# Side-chain changes in a nanobody against an archaeal DUF5710 domain-containing protein

Target, a DUF5710 domain-containing protein from an archaeon: MTLNYKKSENIFVLKCSFSEKNQAKDTGFHWNPTKKWWWTKNVESASLFSGYANDATLEYLVEELKKIQKNRGF

Starting nanobody, numbered sequentially along the chain: QVQLQESGGGLVQAGGSLRLSCAASGRTISDFLMGWFRQAPGKEREFVAAIYRIGGTTNYADSVKGRFTISRDNAKNTVYLQMNSLKPEDTAVYYCAAIGLDSGGRLADYWGQGTQVTVSS

Backbone model:
Amino acid sequence: MTLNYKKSENIFVLKCSFSEKNQAKDTGFHWNPTKKWWWTKNVESASLFSGYANDATLEYLVEELKKIQKNRGF
Amino acid sequence: QVQLQESGGGLVQAGGSLRLSCAASGRTISDFLMGWFRQAPGKEREFVAAIYRIGGTTNYADSVKGRFTISRDNAKNTVYLQMNSLKPEDTAVYYCAAIGLDSGGRLADYWGQGTQVTVSS
């Protein structure tokens, strides 16, 4: 499986096999039947699959996680 | 660094209940996405439940929805998994996980050593 951030749509896309679909569904990803991919805007849902992310997606995840942590420190 | 220690596992009859605890030390659990995973012999580790840092949003595997409840107590630095209506299929080693940033600002995941849950018919 692979995790990619699509900047143009501001979503994380998880590409996985049919046998892996429950991992996507159970962690809060949504199925797009037209594009045939699992997607989420939720950074924490995406972070569960960070081990499958390319370097650019990892950088974006880290940046968004830092924002979440900083906002909590108000 | 975060250290996670699970407890509360054991042998229980089908239809019974158990509450698992995951005590954290080193850092506050409020900094992390906290989750439970399980692994039965000869199977891949599977997601069970997660509780998110913000808003306390939860997600569950379909196989446990309505039976299991994840919660956290930030004051005790502990995450819980209340498991009701247990089935033999729930037999596994249950792992607590914390996912977030390490001291260097890098993405990290921390795992406990696991606690055995055995559900007899």

All structures and binding effects described here come from computation rather than measurement.

## 1. Y52R

With Y52R in place, the binder was predicted to bind the target worse than the starting design, which remained the template. Tyr52 in CDR2 had rested against target Asn42 and Glu44 and hydrogen-bonded to Ser45. The arginine variant could not be placed reliably. Despite the acidic neighbor, a long, charged chain was apparently a poor substitute for the ring.

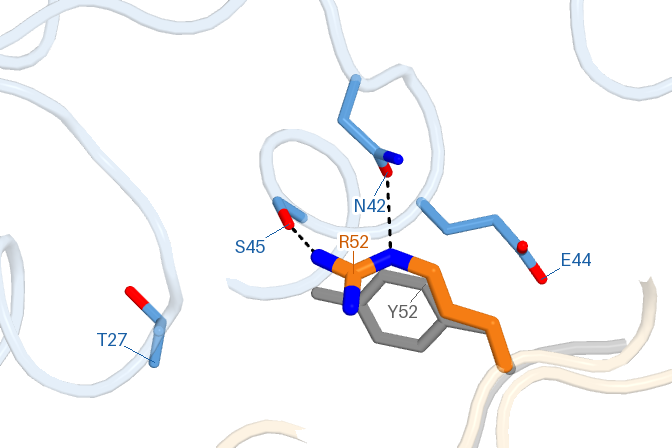
Y52R near target Thr27, Asn42, Glu44 and Ser45, with the old side chain gray, the new one orange and target residues blue. Throughout, dashed lines are the polar contacts of just the one model drawn; the description keeps to bonds found in a majority of the models.

## 2. Y52L

Introducing Y52L kept the predicted affinity about the same, and the template was retained. Leucine still lay against target Glu44 but gave up the Asn42 contact and the Ser45 hydrogen bond. Binder Leu33 also lost touch with Glu44. The tyrosine hydroxyl therefore seemed dispensable in this setting.

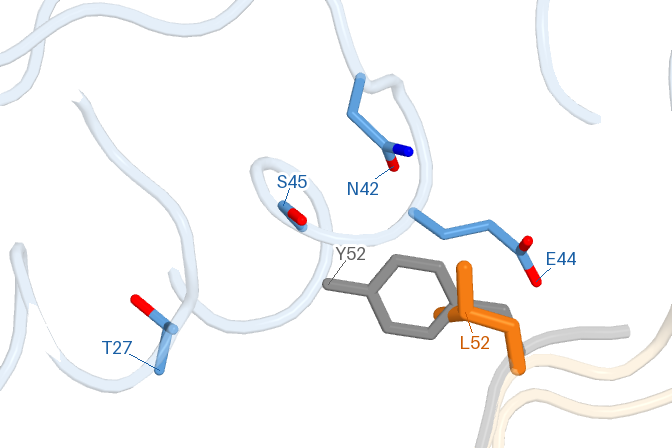
Y52L with target Thr27, Asn42, Glu44 and Ser45.

## 3. R53L

For the R53L variant, the predicted affinity improved, and it became the template. Arg53 in CDR2 had formed a salt bridge and a backbone hydrogen bond with target Glu44 while touching Ile68. Leucine gave up the salt bridge, kept the other interactions, packed against Glu44 and Arg72, and added a backbone hydrogen bond to Arg72.

Elsewhere, binder Asp31 gained a backbone hydrogen bond to target Gln69, binder Asn59 bonded to the backbone of target Asp26, and binder Leu107 reached target Leu65. A compact, neutral residue may have let the loop settle better between the opposite charges of Glu44 and Arg72.

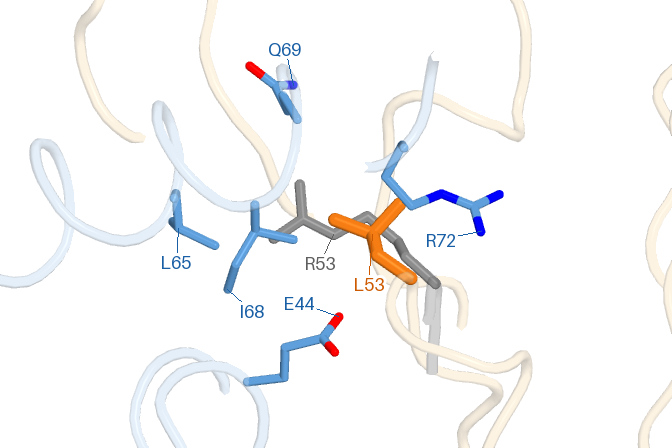
R53L with target Glu44, Leu65, Ile68, Gln69 and Arg72.

## 4. L33D

L33D greatly weakened predicted binding and was not carried forward. Leu33 in CDR1 had sat against target Glu44 and Leu48, whereas the aspartate variant had no dependable bound arrangement. A carboxylate here would plausibly be repelled by Glu44 and lose its hydration beside the nonpolar Leu48.

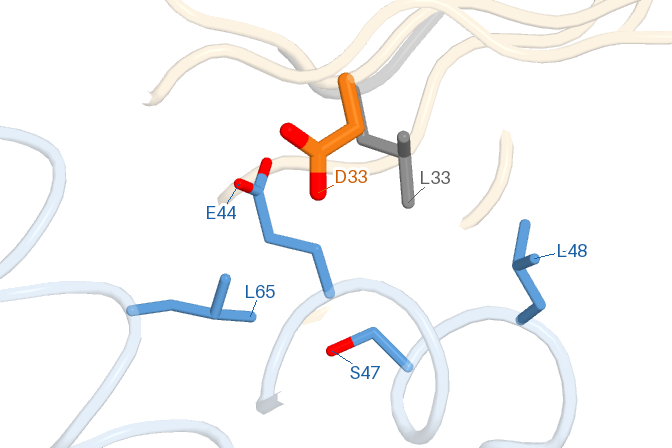
L33D laid onto the template's pose, with target Glu44, Ser47, Leu48 and Leu65.

## 5. Y52I

Predicted binding after Y52I was much weaker, so the template kept Tyr52, along with its packing on target Glu44 and its hydrogen bond to Ser45. The isoleucine variant's position on the target was uncertain. Since leucine had been tolerated, loss of the hydroxyl seemed an insufficient explanation. Isoleucine branches closer to the backbone and may have crowded the loop, although the two changes were tested on different templates.

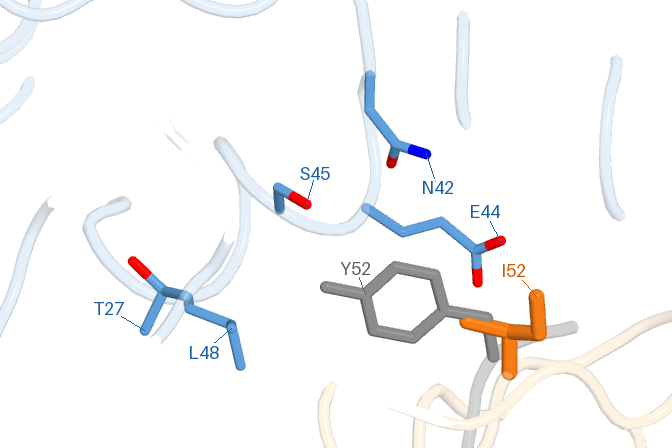
Y52I laid onto the template's pose, with target Thr27, Asn42, Glu44, Ser45 and Leu48.

## 6. L33P

The L33P form was predicted to grip the target less tightly and was set aside. No reliable complex emerged to show what replaced leucine's contacts with target Glu44 and Leu48. Proline is nonpolar, but it restricts the backbone and lacks an amide hydrogen, so it may have distorted the end of CDR1.

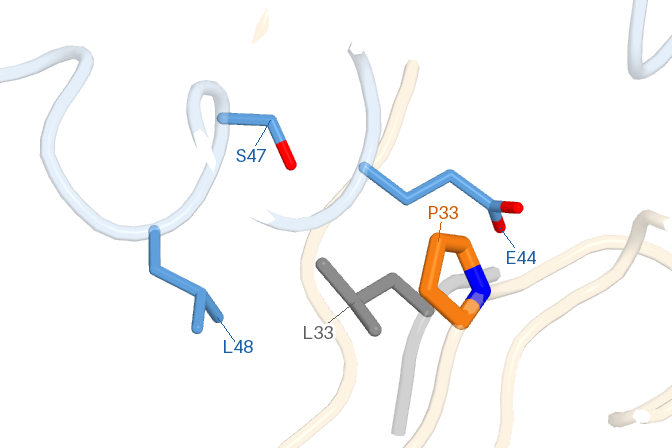
L33P with target Glu44, Ser47 and Leu48.

## 7. L53E

With L53E in place, the binder was expected to bind far worse, and Leu53 stayed. The leucine had nestled among target Glu44, Ile68 and Arg72, with backbone hydrogen bonds to both charged residues. The glutamate variant did not dock convincingly. Repulsion from Glu44 and the cost of burying a charge probably outweighed any attraction to Arg72.

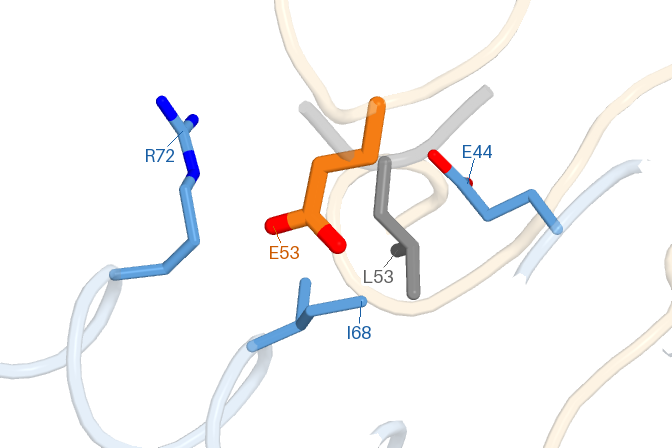
L53E with target Glu44, Ile68 and Arg72.

## 8. L101K

Introducing L101K sharply lowered the predicted affinity, leaving the template as it was. Leu101 in CDR3 had lain along a target helix, touching Val62, Leu65, Lys66 and Gln69. With lysine, the binding arrangement was unresolved. Its positive charge was probably ill suited to a largely nonpolar patch bordered by Lys66.

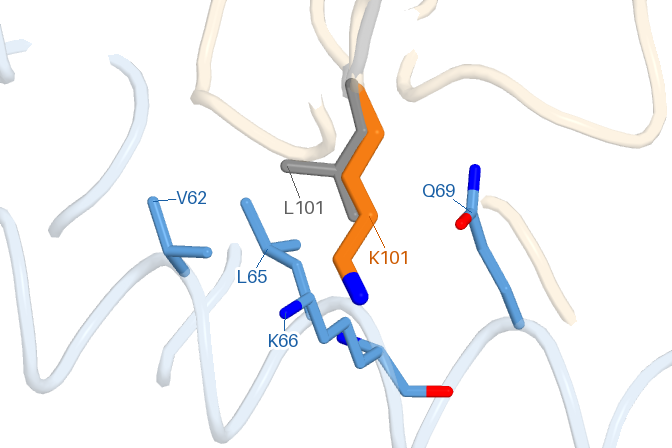
L101K laid onto the template's pose, with target Val62, Leu65, Lys66 and Gln69.

## 9. L53F

For the L53F variant, the predicted affinity declined steeply, and the change was discarded. Phenylalanine preserved the hydrophobic character of the leucine that had fitted against target Glu44, Ile68 and Arg72, yet no trustworthy placement was found. The rigid ring may have been too large to let the loop's backbone approach Glu44 and Arg72.

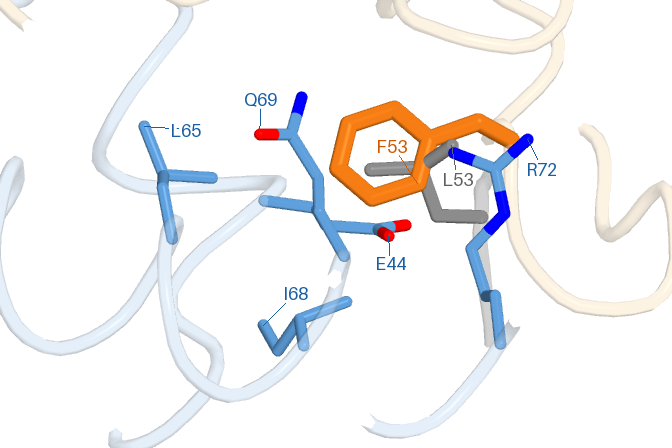
L53F with target Glu44, Leu65, Ile68, Gln69 and Arg72.

## 10. L33T

L33T left predicted binding essentially unchanged and was not adopted. Threonine exchanged leucine's packing on target Glu44 and Leu48 for a hydrogen bond to Glu44. Binder Leu53 also stopped packing on target Arg72, and binder Asn59 on target Thr27. The new polar interaction may have offset these losses, suggesting that the site accepted a small, uncharged polar group.

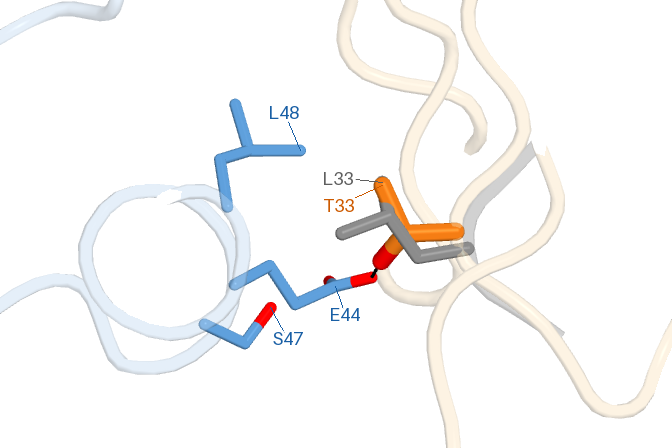
L33T with target Glu44, Ser47 and Leu48.

## 11. G105R

Predicted binding after G105R was about the same, and the template kept its glycine. Gly105 in CDR3 had only grazed target Val62 and Lys66. Arginine lay against Lys66, adding contact but bringing positive charges together. Binder Leu107 lost its contact with target Leu65, and the binder's own Glu44 came near the similarly charged target Glu20. The gains and penalties plausibly canceled.

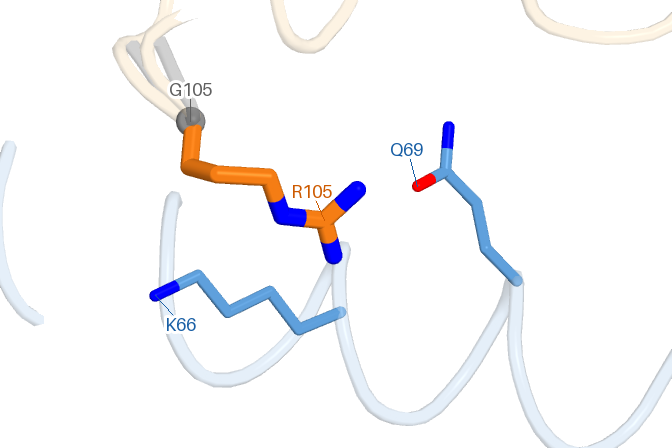
G105R with target Lys66 and Gln69.

## 12. L101W

The L101W form was predicted to hold the target far less tightly and was dropped. Leucine had fitted against target Val62, Leu65, Lys66 and Gln69, but the tryptophan variant had no well-defined position. Its large indole ring probably exceeded the space available against this helix.

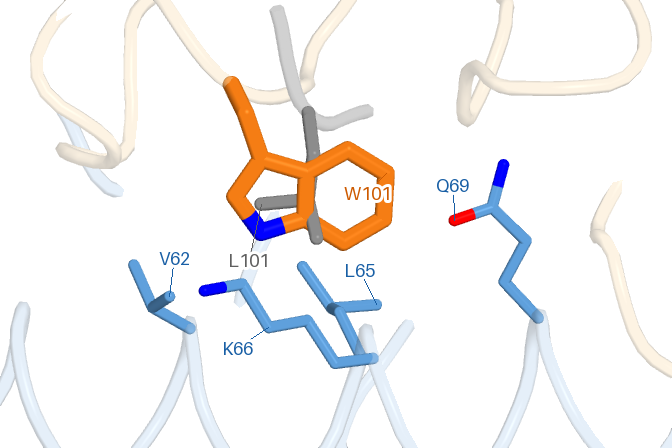
L101W with target Val62, Leu65, Lys66 and Gln69.

## 13. L53T

With L53T in place, the binder was predicted to bind about as well as the template, which was kept. Threonine retained the packing and backbone hydrogen bond with target Glu44 and added a side-chain bond to it, but lost Ile68 and Arg72.

Binder Tyr52 gained packing on target Ser45, and binder Leu107 on target Val62. Meanwhile, binder Asn59 lost its bonds to the backbone of target Asp26 and Thr27, and binder Ile99 left target Leu48. The interface appeared to rearrange around a small, neutral residue at little net cost.

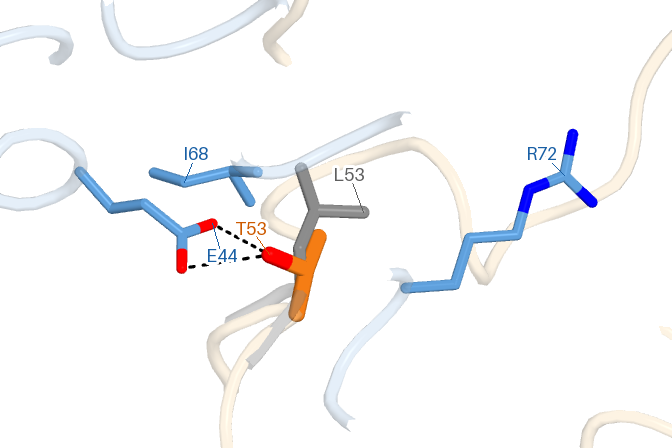
L53T with target Glu44, Ile68 and Arg72.

## 14. L53A

Introducing L53A roughly maintained the predicted affinity, and Leu53 again remained. Alanine lost leucine's packing but preserved the backbone hydrogen bonds to target Glu44 and Arg72. Binder Asn59 lost its bonds to target Asp26 and Thr27 and its packing on the latter, while binder Leu107 reached target Leu58. This suggested that the earlier gain from R53L owed more to removing arginine than to leucine's own packing.

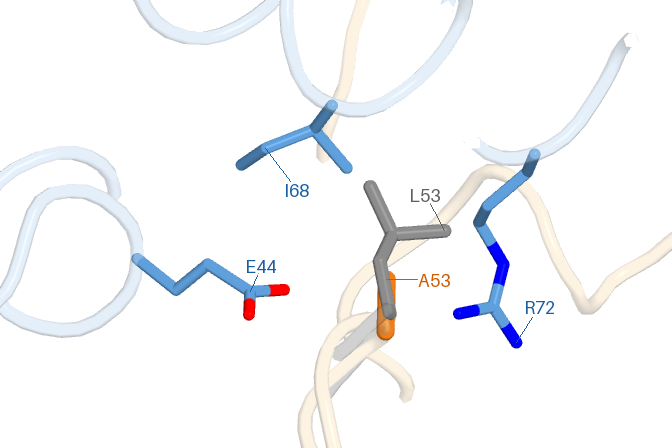
L53A with target Glu44, Ile68 and Arg72.

## 15. L53K

For the L53K variant, the predicted affinity fell, and the template stood. Lysine could in principle have paired with target Glu44, but no credible complex formed in place of leucine's fit against Glu44, Ile68 and Arg72. As with the original arginine, a long, positive side chain seemed unfavorable so close to Arg72.

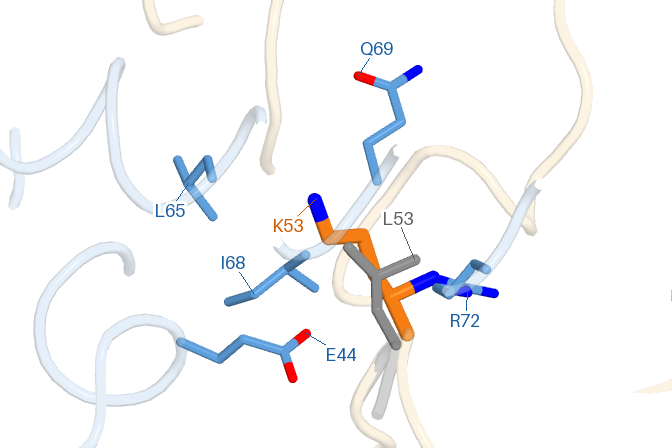
L53K with target Glu44, Leu65, Ile68, Gln69 and Arg72.

## 16. D109Q

D109Q strengthened predicted binding and joined R53L in the template. Asp109 in CDR3 had made no lasting contact with the target, whereas glutamine hydrogen-bonded to Ser50 in a target loop. The longer, neutral side chain probably supplied the necessary reach. Removing the negative charge may also have helped, and this trial did not separate the two effects.

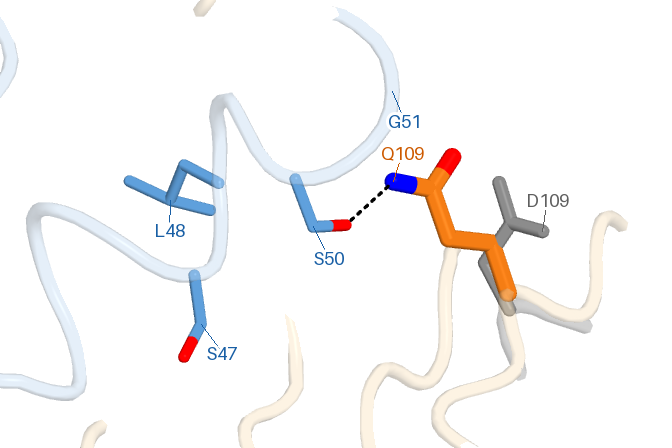
D109Q with target Ser47, Leu48, Ser50 and Gly51.

## 17. L101F

Predicted binding after L101F was weaker, so Leu101 was retained. Phenylalanine touched the same target residues as leucine, namely Val62, Leu65, Lys66 and Gln69, so the contacts alone did not explain the decline. Together with the tryptophan result, it suggested that aromatic rings fitted this surface less well than a smaller aliphatic chain.

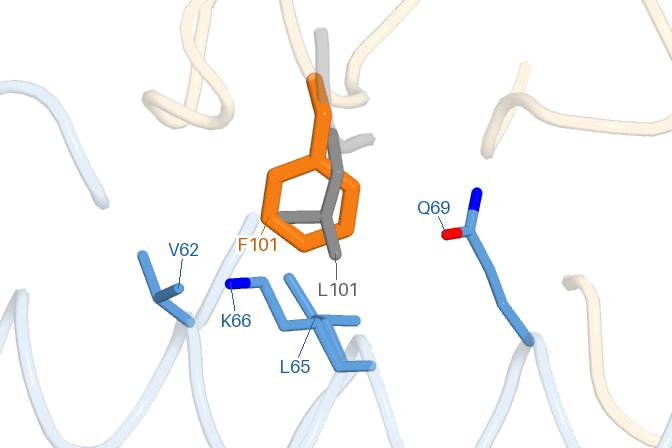
L101F with target Val62, Leu65, Lys66 and Gln69.

## 18. L33I

The L33I form was predicted to grip the target more tightly and became the template. Isoleucine kept leucine's packing on target Glu44 but lost the Leu48 contact, so the gain was not evident from the contacts. Branching near the backbone, a feature shared with the tolerated threonine, may have suited the local shape of the binder.

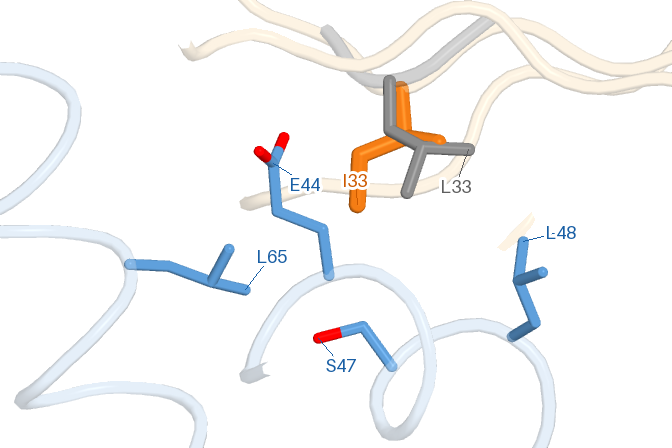
L33I with target Glu44, Ser47, Leu48 and Leu65.

## The resulting design

The best design combined R53L, D109Q and L33I. It was predicted to bind far better than the starting nanobody, with moderate confidence in the modeled interface.

Final sequence: QVQLQESGGGLVQAGGSLRLSCAASGRTISDFIMGWFRQAPGKEREFVAAIYLIGGTTNYADSVKGRFTISRDNAKNTVYLQMNSLKPEDTAVYYCAAIGLDSGGRLAQYWGQGTQVTVSS

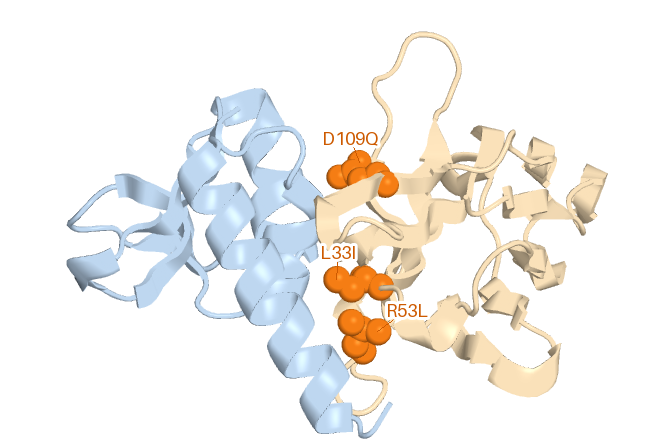
The whole final complex, with the target pale blue, the binder pale orange and side chains that differ from the start as orange spheres.

## What the predictions favor

Around target Glu44, the predictions favor uncharged binder residues of the right shape. Position 53 needs a small or medium neutral side chain, with the backbone free to hydrogen-bond to the target. Leucine, threonine and alanine performed similarly, while arginine, lysine, glutamate and phenylalanine did worse. Position 33 favors isoleucine and tolerates leucine or threonine, but not aspartate or proline. Position 52 accepts tyrosine or leucine, but not arginine or isoleucine.

Against the target helix bearing Val62, Leu65 and Lys66, position 101 favors leucine over lysine and the aromatic residues tried. At position 109, neutral glutamine reaching target Ser50 is preferred to aspartate. Arginine at position 105 offers no predicted advantage.

Other contacts in the final model were never varied, so their preferences remain untested. Binder Phe47, Asn59, Ala61 and Asp62 met the target's Lys25 to Thr27 stretch, including a salt bridge from Asp62 to Lys25. Binder Ser30, Asp31 and Ile54 engaged target Arg72, Gln69 and Ile68, respectively, while binder Ile99 lay against target Ser47 and binder Leu107 against target Ser50, Leu61 and Leu65.

Overall, the predictions favor compact aliphatic packing and neutral hydrogen bonds. They argue against aromatic bulk at positions 53 and 101, and against adding a charge merely because the target offers an opposite one nearby.